# Fitting a helical minibinder to PTS glucose transporter subunit IIA

A binder facing exposed hydrophobic side chains, bare loop backbone and scattered charges has to satisfy three kinds of chemistry at once. This site on PTS glucose transporter subunit IIA, from Chloroflexota, posed that problem for a 68-residue minibinder. The structures and binding effects described here, however plausible, were computed and not measured.

Target sequence: MSAPVTILAPFAGRVVAFADLPDPVFAQGIMGDGVALDPEAVANVTALAPCDGSVAKVFPGGHGIAIESSAGPILLHLGLDTVALKGVGLKALVGDGDQIAAGQPLVELAASSIRAGGTSLLTPIVAIGGQRVEHLATAGTQVRAGDPLMVVHPA

Starting binder: SRRFRRQLQKVLDQVKKVFGDEVADYIDNEDFDTLIEFLDENPGRINSRLREVAKLLAKEYQRIRANQ

Predicted complex (target, then binder):
């Protein structure tokens, strides 16, 4: 049975509207609506589960986690070009099929090393199944891990 | 759900734009098992996030249909 889900910040950072992302695949809504988060400039980031659900897929290298939630599929995409890292600086703590709870550690990121290599950690969180998104957090504001960002309503 | 199907088609249109006739019949006939296999065999020819999302949505569609 489907139900809306509140998406929580996976780490502390600044809220960025999708329209302001420098990546057109996300900014133009090709993959769905959502919100992005630019993590704090700290040495290491642990990305926490933004909602309850199950892991539908850990992308090769750990830069993306697709979650099956009560409101359908959600993609946590850590950074914009982090696929090019081929897992360097990323450590997935979960695998395909795992049950996860909001706030559970999902990925450890060597954030200062990744940034020093020139790769953005700007993180889209995307409702990829055609769901309607109700935005809660205001673009440009700072949030802490666990702060509500948006509600995703089932498609 | 109409919204899910619309989103699925939007993603599959991008896949068709990249691969053209190589996948058009798989997409048009909803042969998603073959489409997923094709995508797995051609990882370097398409944006990796588009490939993974296309596979996820195709699998979700099959799951929804199997439960009806």
């Amino acid at each position: 049975m489907s139900a809306p889900v509140t998406i929580l910040a996976p780490f502390a950072g600044r809220v960025v509207a999708f329209a302001d992302l420098p990546d057109p695949v996300f900014a133009q809504g090709i993959m769905g609506d959502g919100v992005a988060l630019d993590p704090e400039a700290v040495a290491n980031v642990t990305a926490l589960a933004p909602c309850d659900g199950s892991v539908a897929k850990v992308f090769p290298g750990g830069h993306g986690i697709a979650i099956e939630s009560s409101a359908g599929p959600i993609l946590l995409h850590l950074g914009l070009d982090t696929v090019a890292l081929k897992g360097v600086g990323l450590k997935a703590l979960v695998g395909d099929g795992d049950q996860i709870a909001a706030g559970q550690p999902l990925v450890e990121l060597a954030a200062s090393s990744i940034r020093a290599g020139g790769t953005s950690l700007l993180t889209p969180i995307v409702a990829i199944g055609g769901q309607r998104v109700e935005h809660l957090a205001t673009a440009g504001t700072q949030v802490r891990a666990g702060d509500p960002l948006m509600v995703v309503h089932p498609a | 759900s109409r919204r899910f199907r619309r989103q699925l088609q939007k993603v599959l249109d991008q896949v068709k734009k990249v691969f053209g006739d190589e996948v058009a019949d798989y997409i048009d006939n909803e042969d998603f098992d073959t489409l997923i296999e094709f995508l797995d065999e051609n990882p370097g020819r398409i944006n990796s996030r588009l490939r993974e999302v296309a596979k996820l949505l195709a699998k979700e569609y099959q799951r929804i249909r199997a439960n009806q």

The binder began with helix 1 against the target loops carrying Ile30, Met31, Gly129 and Gly130, while helix 4 stretched between the target's Asp23 and Glu68. Each round made substitutions in the running best and was judged against it.

## Charge and packing along the helices

Round 1 tried E60R, and the starting design was predicted to be outperformed as a binder. The binder's Glu60, on helix 4, had sat close to the target's Glu68, pairing two negative charges. Arginine replaced that likely repulsion with a salt bridge and also rested against the target's Pro73. E60R was carried forward.

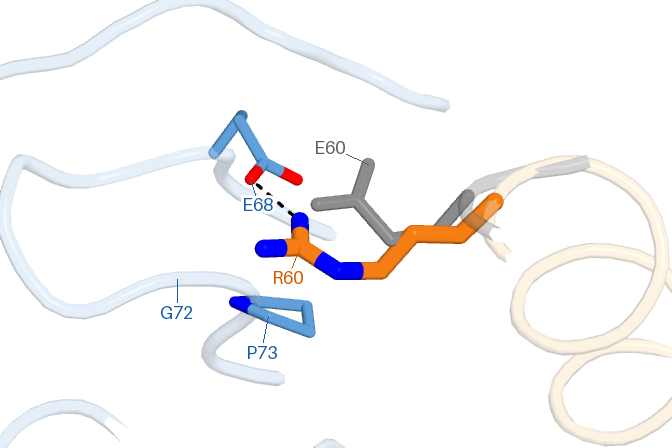
E60R beside target Glu68, Gly72 and Pro73, with the old side chain in gray, the new one in orange and target residues in blue. Here and below, any dashes link polar atoms that lie close in one sampled model; a bond that most other predictions lack is treated as absent in the text.

Once V11M/L56V was introduced in round 2, the modelled binding became tighter. On helix 1, Val11 had only grazed the target's Ile30, whereas the longer methionine reached both Ile30 and Met31. On helix 4, Val56 settled against the target's Ala66, where leucine had brushed several residues loosely. Better hydrophobic packing probably helped, though neither substitution was tested alone. Both were kept.

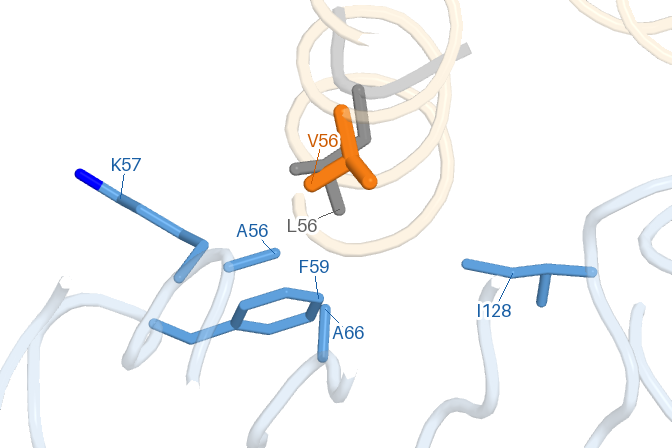
L56V among target Ala56, Lys57, Phe59, Ala66 and Ile128.

## The target loops around Met31 and Gly129

In round 3, scoring of F4N/L57W placed it far below the running best, with no reliable bound arrangement predicted. The binder's Phe4 had lain against the target's Gly129, and its Leu57 against Ile128. Asparagine may have given up useful hydrophobic surface, or tryptophan may have crowded the loop. The pair was discarded.

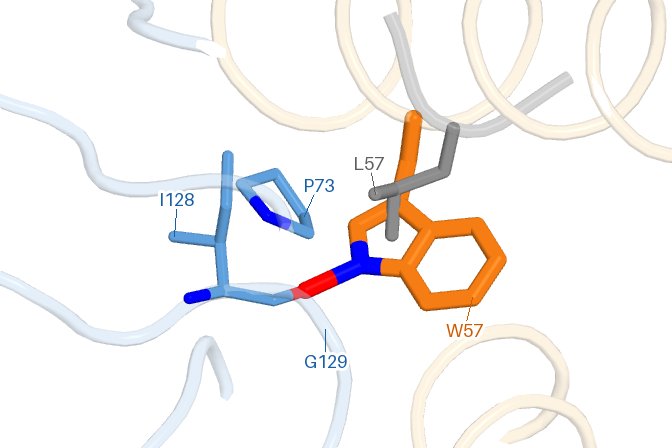
L57W near target Pro73, Ile128 and Gly129.

When the binder took on Q7E in round 4, its predicted engagement was severely impaired. Gln7, on helix 1, had hydrogen-bonded to the backbone of the target's Ile30 and Met31 while nestling against Gly129 and Gly130. The variant had no dependable placement. Glutamate has nearly glutamine's shape but cannot donate hydrogen bonds, and burying its charge against backbone would probably be costly.

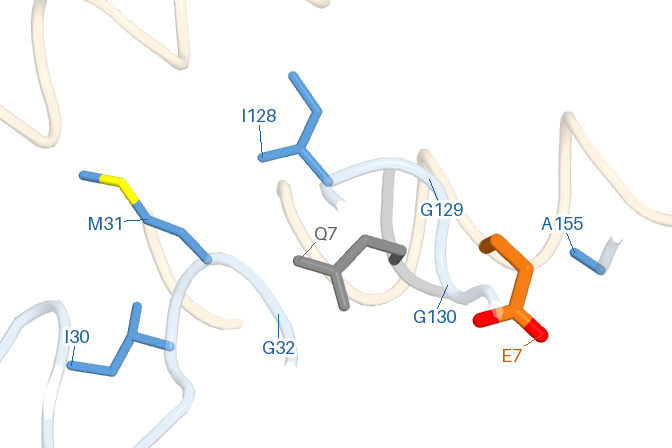
Q7E with target Ile30, Met31, Gly129 and Gly130.

With Q7V in round 5, the running best was predicted to remain by far the better binder. Valine still touched the target's Gly130 but made neither backbone hydrogen bond. Along helix 1, Met11 also lost the target's Met31 and Gln14 lost Ile30, suggesting that glutamine had helped seat the whole helix.

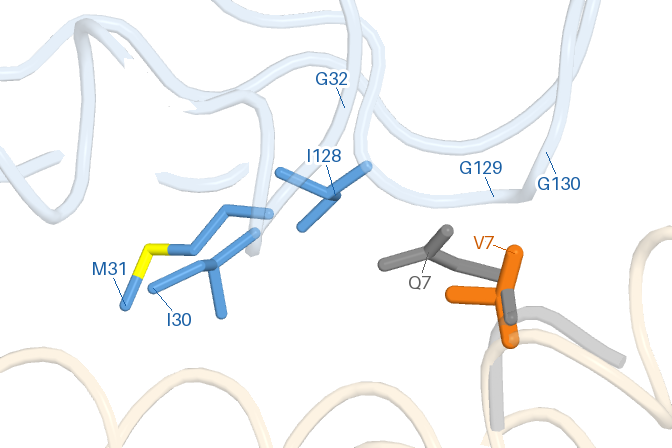
Q7V beside target Ile30, Met31 and Gly130.

Once K10N/L57W was introduced in round 6, the design became a much weaker binder in the prediction. The binder's Lys10 had leaned on the target's Ile30, and its Leu57 on Ile128, but the new complex was too uncertain to read. Both variants containing Trp57 had now fared badly, which cast suspicion on its bulk without isolating it.

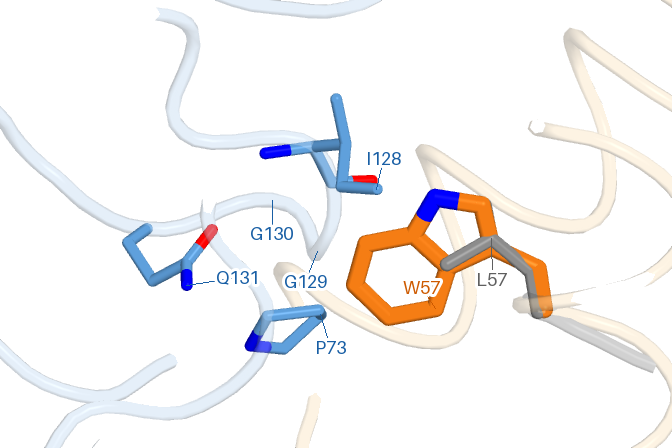
L57W, with the variant laid onto the earlier design's pose, near target Pro73, Ile128 and Gly129.

## The binder loop, helix 4's first turn and helix 1

Scoring of N47F in round 7 put its predicted binding far below the running best. Asn47, in the binder loop leading into helix 4, had only skimmed the target's Val25. Phenylalanine might seem a good partner for valine, yet no convincing complex emerged. So faint an original contact did not explain so large a loss.

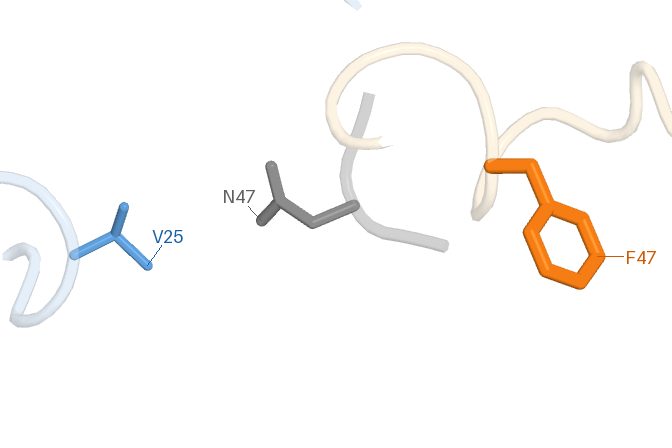
N47F, with the variant laid onto the earlier design's pose, beside target Val25.

When the binder took on N47W/R49D in round 8, its computed engagement was impaired. The binder's Arg49 had formed a salt bridge with the target's Asp23, hydrogen-bonded to the Leu80 backbone and lain against Phe26, Met31 and His77. Aspartate instead hydrogen-bonded to the target's His63 and His77, while the binder's Trp47 hardly reached Val83 on the target. The new polar contacts apparently did not repay what was lost, including the packing of binder Leu50 against target Met31.

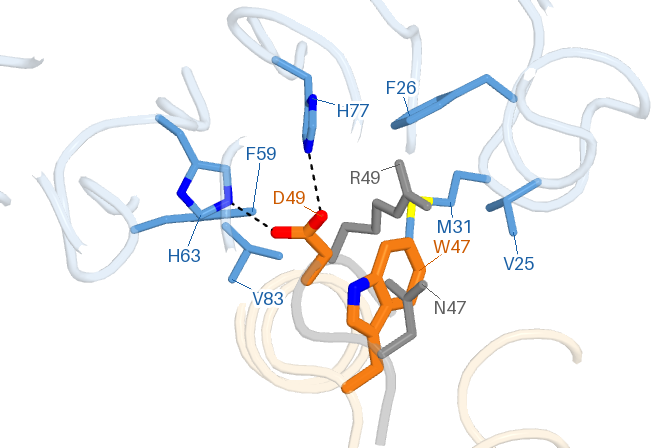
N47W/R49D with target Val25, Phe26, Met31, His63, His77 and Val83.

Round 9 returned to helix 1 with F4Y/Q7I, and the running best was expected to stay much the better binder. No trustworthy arrangement was found. Tyrosine added a hydroxyl to the ring that had met the target's Gly129, and isoleucine removed the amide that had bonded to Ile30 and Met31. The earlier Gln7 results made the missing amide the likelier cause.

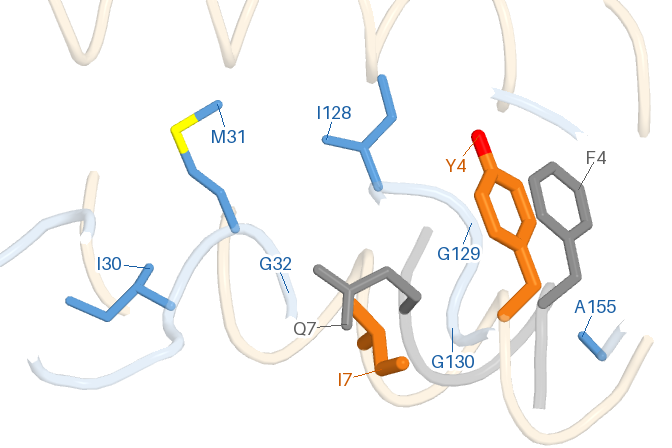
F4Y/Q7I near target Ile30, Met31, Gly129 and Gly130.

Once N47H/R49A was introduced in round 10, the design became a tighter binder in the model. The binder's His47 hydrogen-bonded to the target's Asp23 and sat against Val25, which asparagine had scarcely touched. Its Ala49 gave up arginine's salt bridge and backbone hydrogen bond but kept contact with the target's Phe26 and Met31. Plausibly, histidine took over the polar role while alanine covered the hydrophobic patch without a long, charged chain to accommodate. The credit belonged to the pair, which was carried forward.

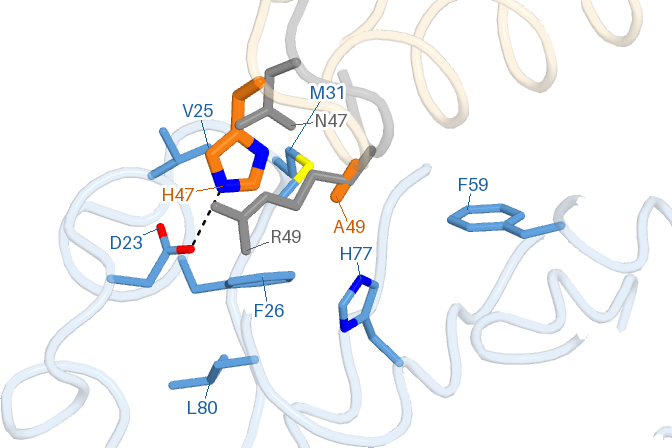
N47H/R49A with target Asp23, Val25, Phe26 and Met31.

## The edges of the interface

Scoring of E52Q in round 11 placed its predicted binding about level with the running best. Glutamate and glutamine at this helix 4 position both lay against the target's Phe59, so the charge seemed to matter little. The binder's Leu50 shifted its contact from target Met31 to Val25. Glu52 stayed.

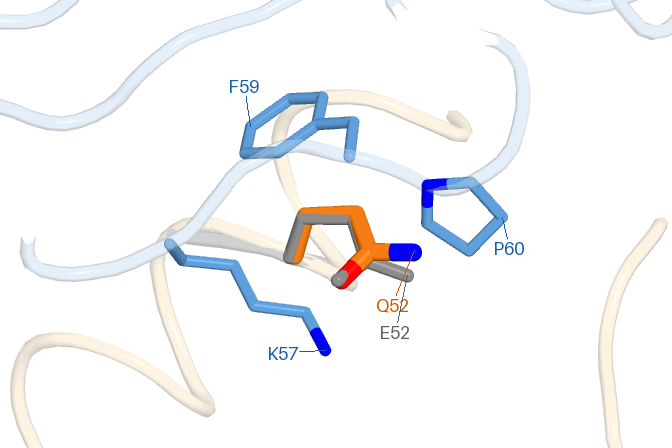
E52Q beside target Lys57, Phe59 and Pro60.

When the binder took on R3V/M11L in round 12, its modelled engagement was roughly preserved. On helix 1, Val3 kept arginine's contact with the target's Ala155 and added Gly130, while Leu11 met Ile30 and Met31 more faintly than methionine had. A small gain may have offset a small loss, or neither mattered much. The pair was not adopted.

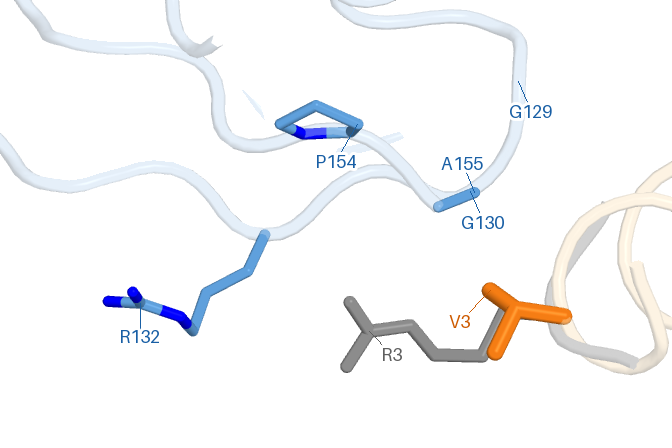
R3V near target Gly130, Arg132 and Ala155.

With Q14L/E52W in round 13, the running best remained the better binder by prediction. The binder's Leu14 touched the target's Ile30 as glutamine had, and its Trp52 spread beyond the target's Phe59 onto Ala56, Lys57 and Ala66. However, the binder shifted, and its Gln7 lost the hydrogen bond to target Ile30. The larger ring may have gained local contact at the expense of the overall fit.

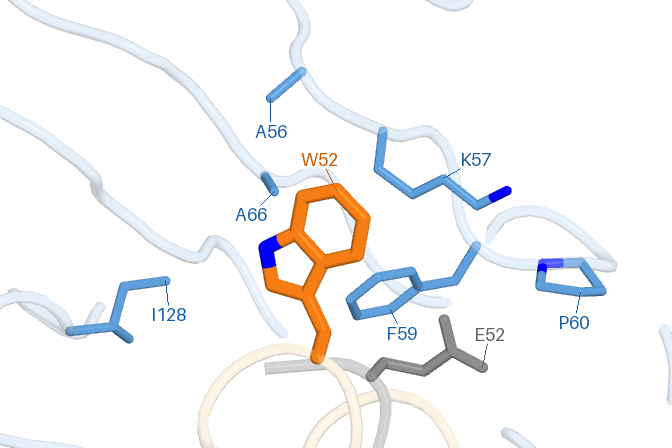
E52W among target Ala56, Lys57, Phe59 and Ala66.

## The hydrophobic centre at Ile30, Met31 and Ile128

Once Q14L/V53L was introduced in round 14, predicted binding became far weaker. The binder's Leu14 only brushed the target's Ile30, where glutamine had packed, and its Leu53 kept valine's target partners, Met31 and Ile128. These modest changes did not account for the size of the drop. Crowding at position 53 was possible, but Q14L had now appeared in two losing variants.

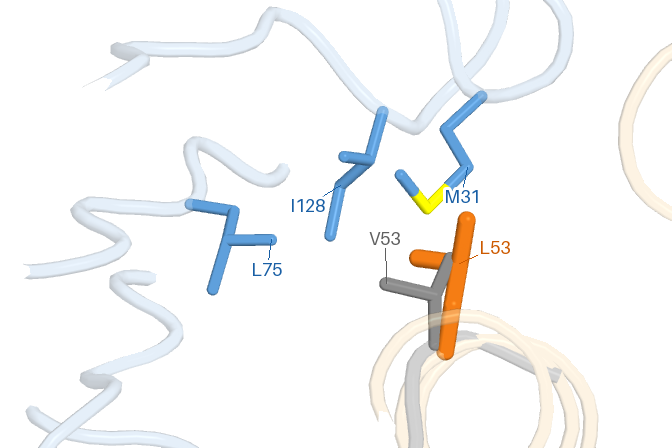
V53L with target Met31, Leu75 and Ile128.

Scoring of F4I/L50E in round 15 left it far below the running best in predicted binding. The binder's Ile4 found no lasting contact to replace phenylalanine's with target Gly129. Its Glu50 merely grazed the target's Lys57, whereas leucine had covered Met31. The binder moved, and Gln7 again lost its bond to target Ile30. Removing a ring and placing a charge on a hydrophobic face could each have contributed.

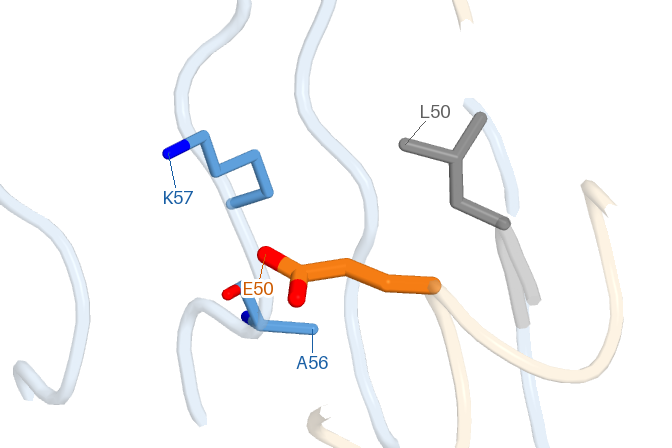
L50E, with the old binder laid onto the new pose, near target Ala56 and Lys57.

When the binder took on K10V/L57F in round 16, its expected engagement was greatly impaired. The binder's Lys10 had hydrogen-bonded to the target's Gly29 backbone and lain along Ile30; valine lost the bond and most of that contact. Phe57 still met the target's Ile128, but the binder's Gln7 lost both backbone hydrogen bonds. Either the shorter residue at 10 or the larger one at 57 could have unseated helix 1.

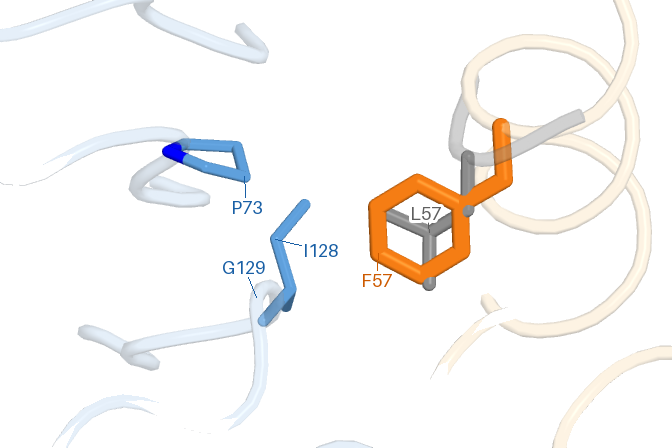
L57F beside target Pro73, Ile128 and Gly129.

## The interface as a whole

The overall best came from round 10 and carried V11M/N47H/R49A/L56V/E60R. It was predicted to bind far better than the start, with a confidently modelled interface.

Final binder: SRRFRRQLQKMLDQVKKVFGDEVADYIDNEDFDTLIEFLDENPGRIHSALREVAKVLAKRYQRIRANQ

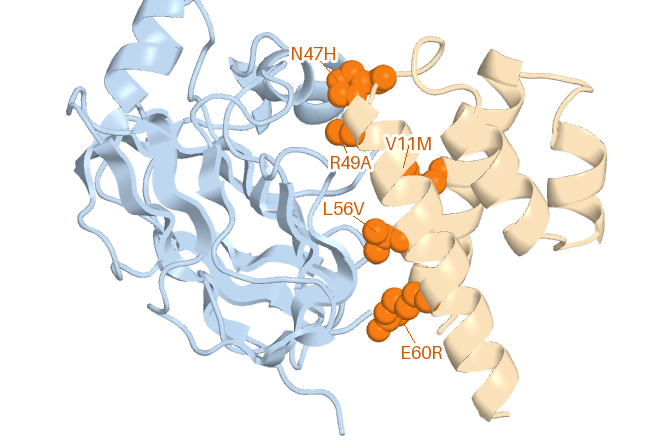
The whole final complex, with the target in pale blue, the binder in pale orange and side chains that differ from the start as orange spheres.

On helix 1, the predictions favored glutamine at position 7, bonded to the backbone of the target's Ile30 and Met31. They also favored keeping the binder's Phe4, Lys10 and Gln14, although these were only changed alongside other residues. Position 11 suited methionine, with leucine tolerated in one pairing.

Along the binder's loop and helix 4, they favored His47 paired with Ala49 near the target's Asp23 and Phe26, and arginine at 60 opposite the target's Glu68. Between those ends, moderately sized hydrophobic residues at 50, 53, 56 and 57 covered the target's Met31, Ala66 and Ile128. Binder position 52 accepted glutamate or glutamine.

The clearest things to avoid were replacing Gln7 and putting phenylalanine at 47. Paired substitutions also argued, less directly, against acids at 49 or 50 and extra bulk at 52, 53 or 57. Overall, the predictions favored compact packing that left the hydrogen bonds to the target's loop backbone at Ile30 and Met31 intact.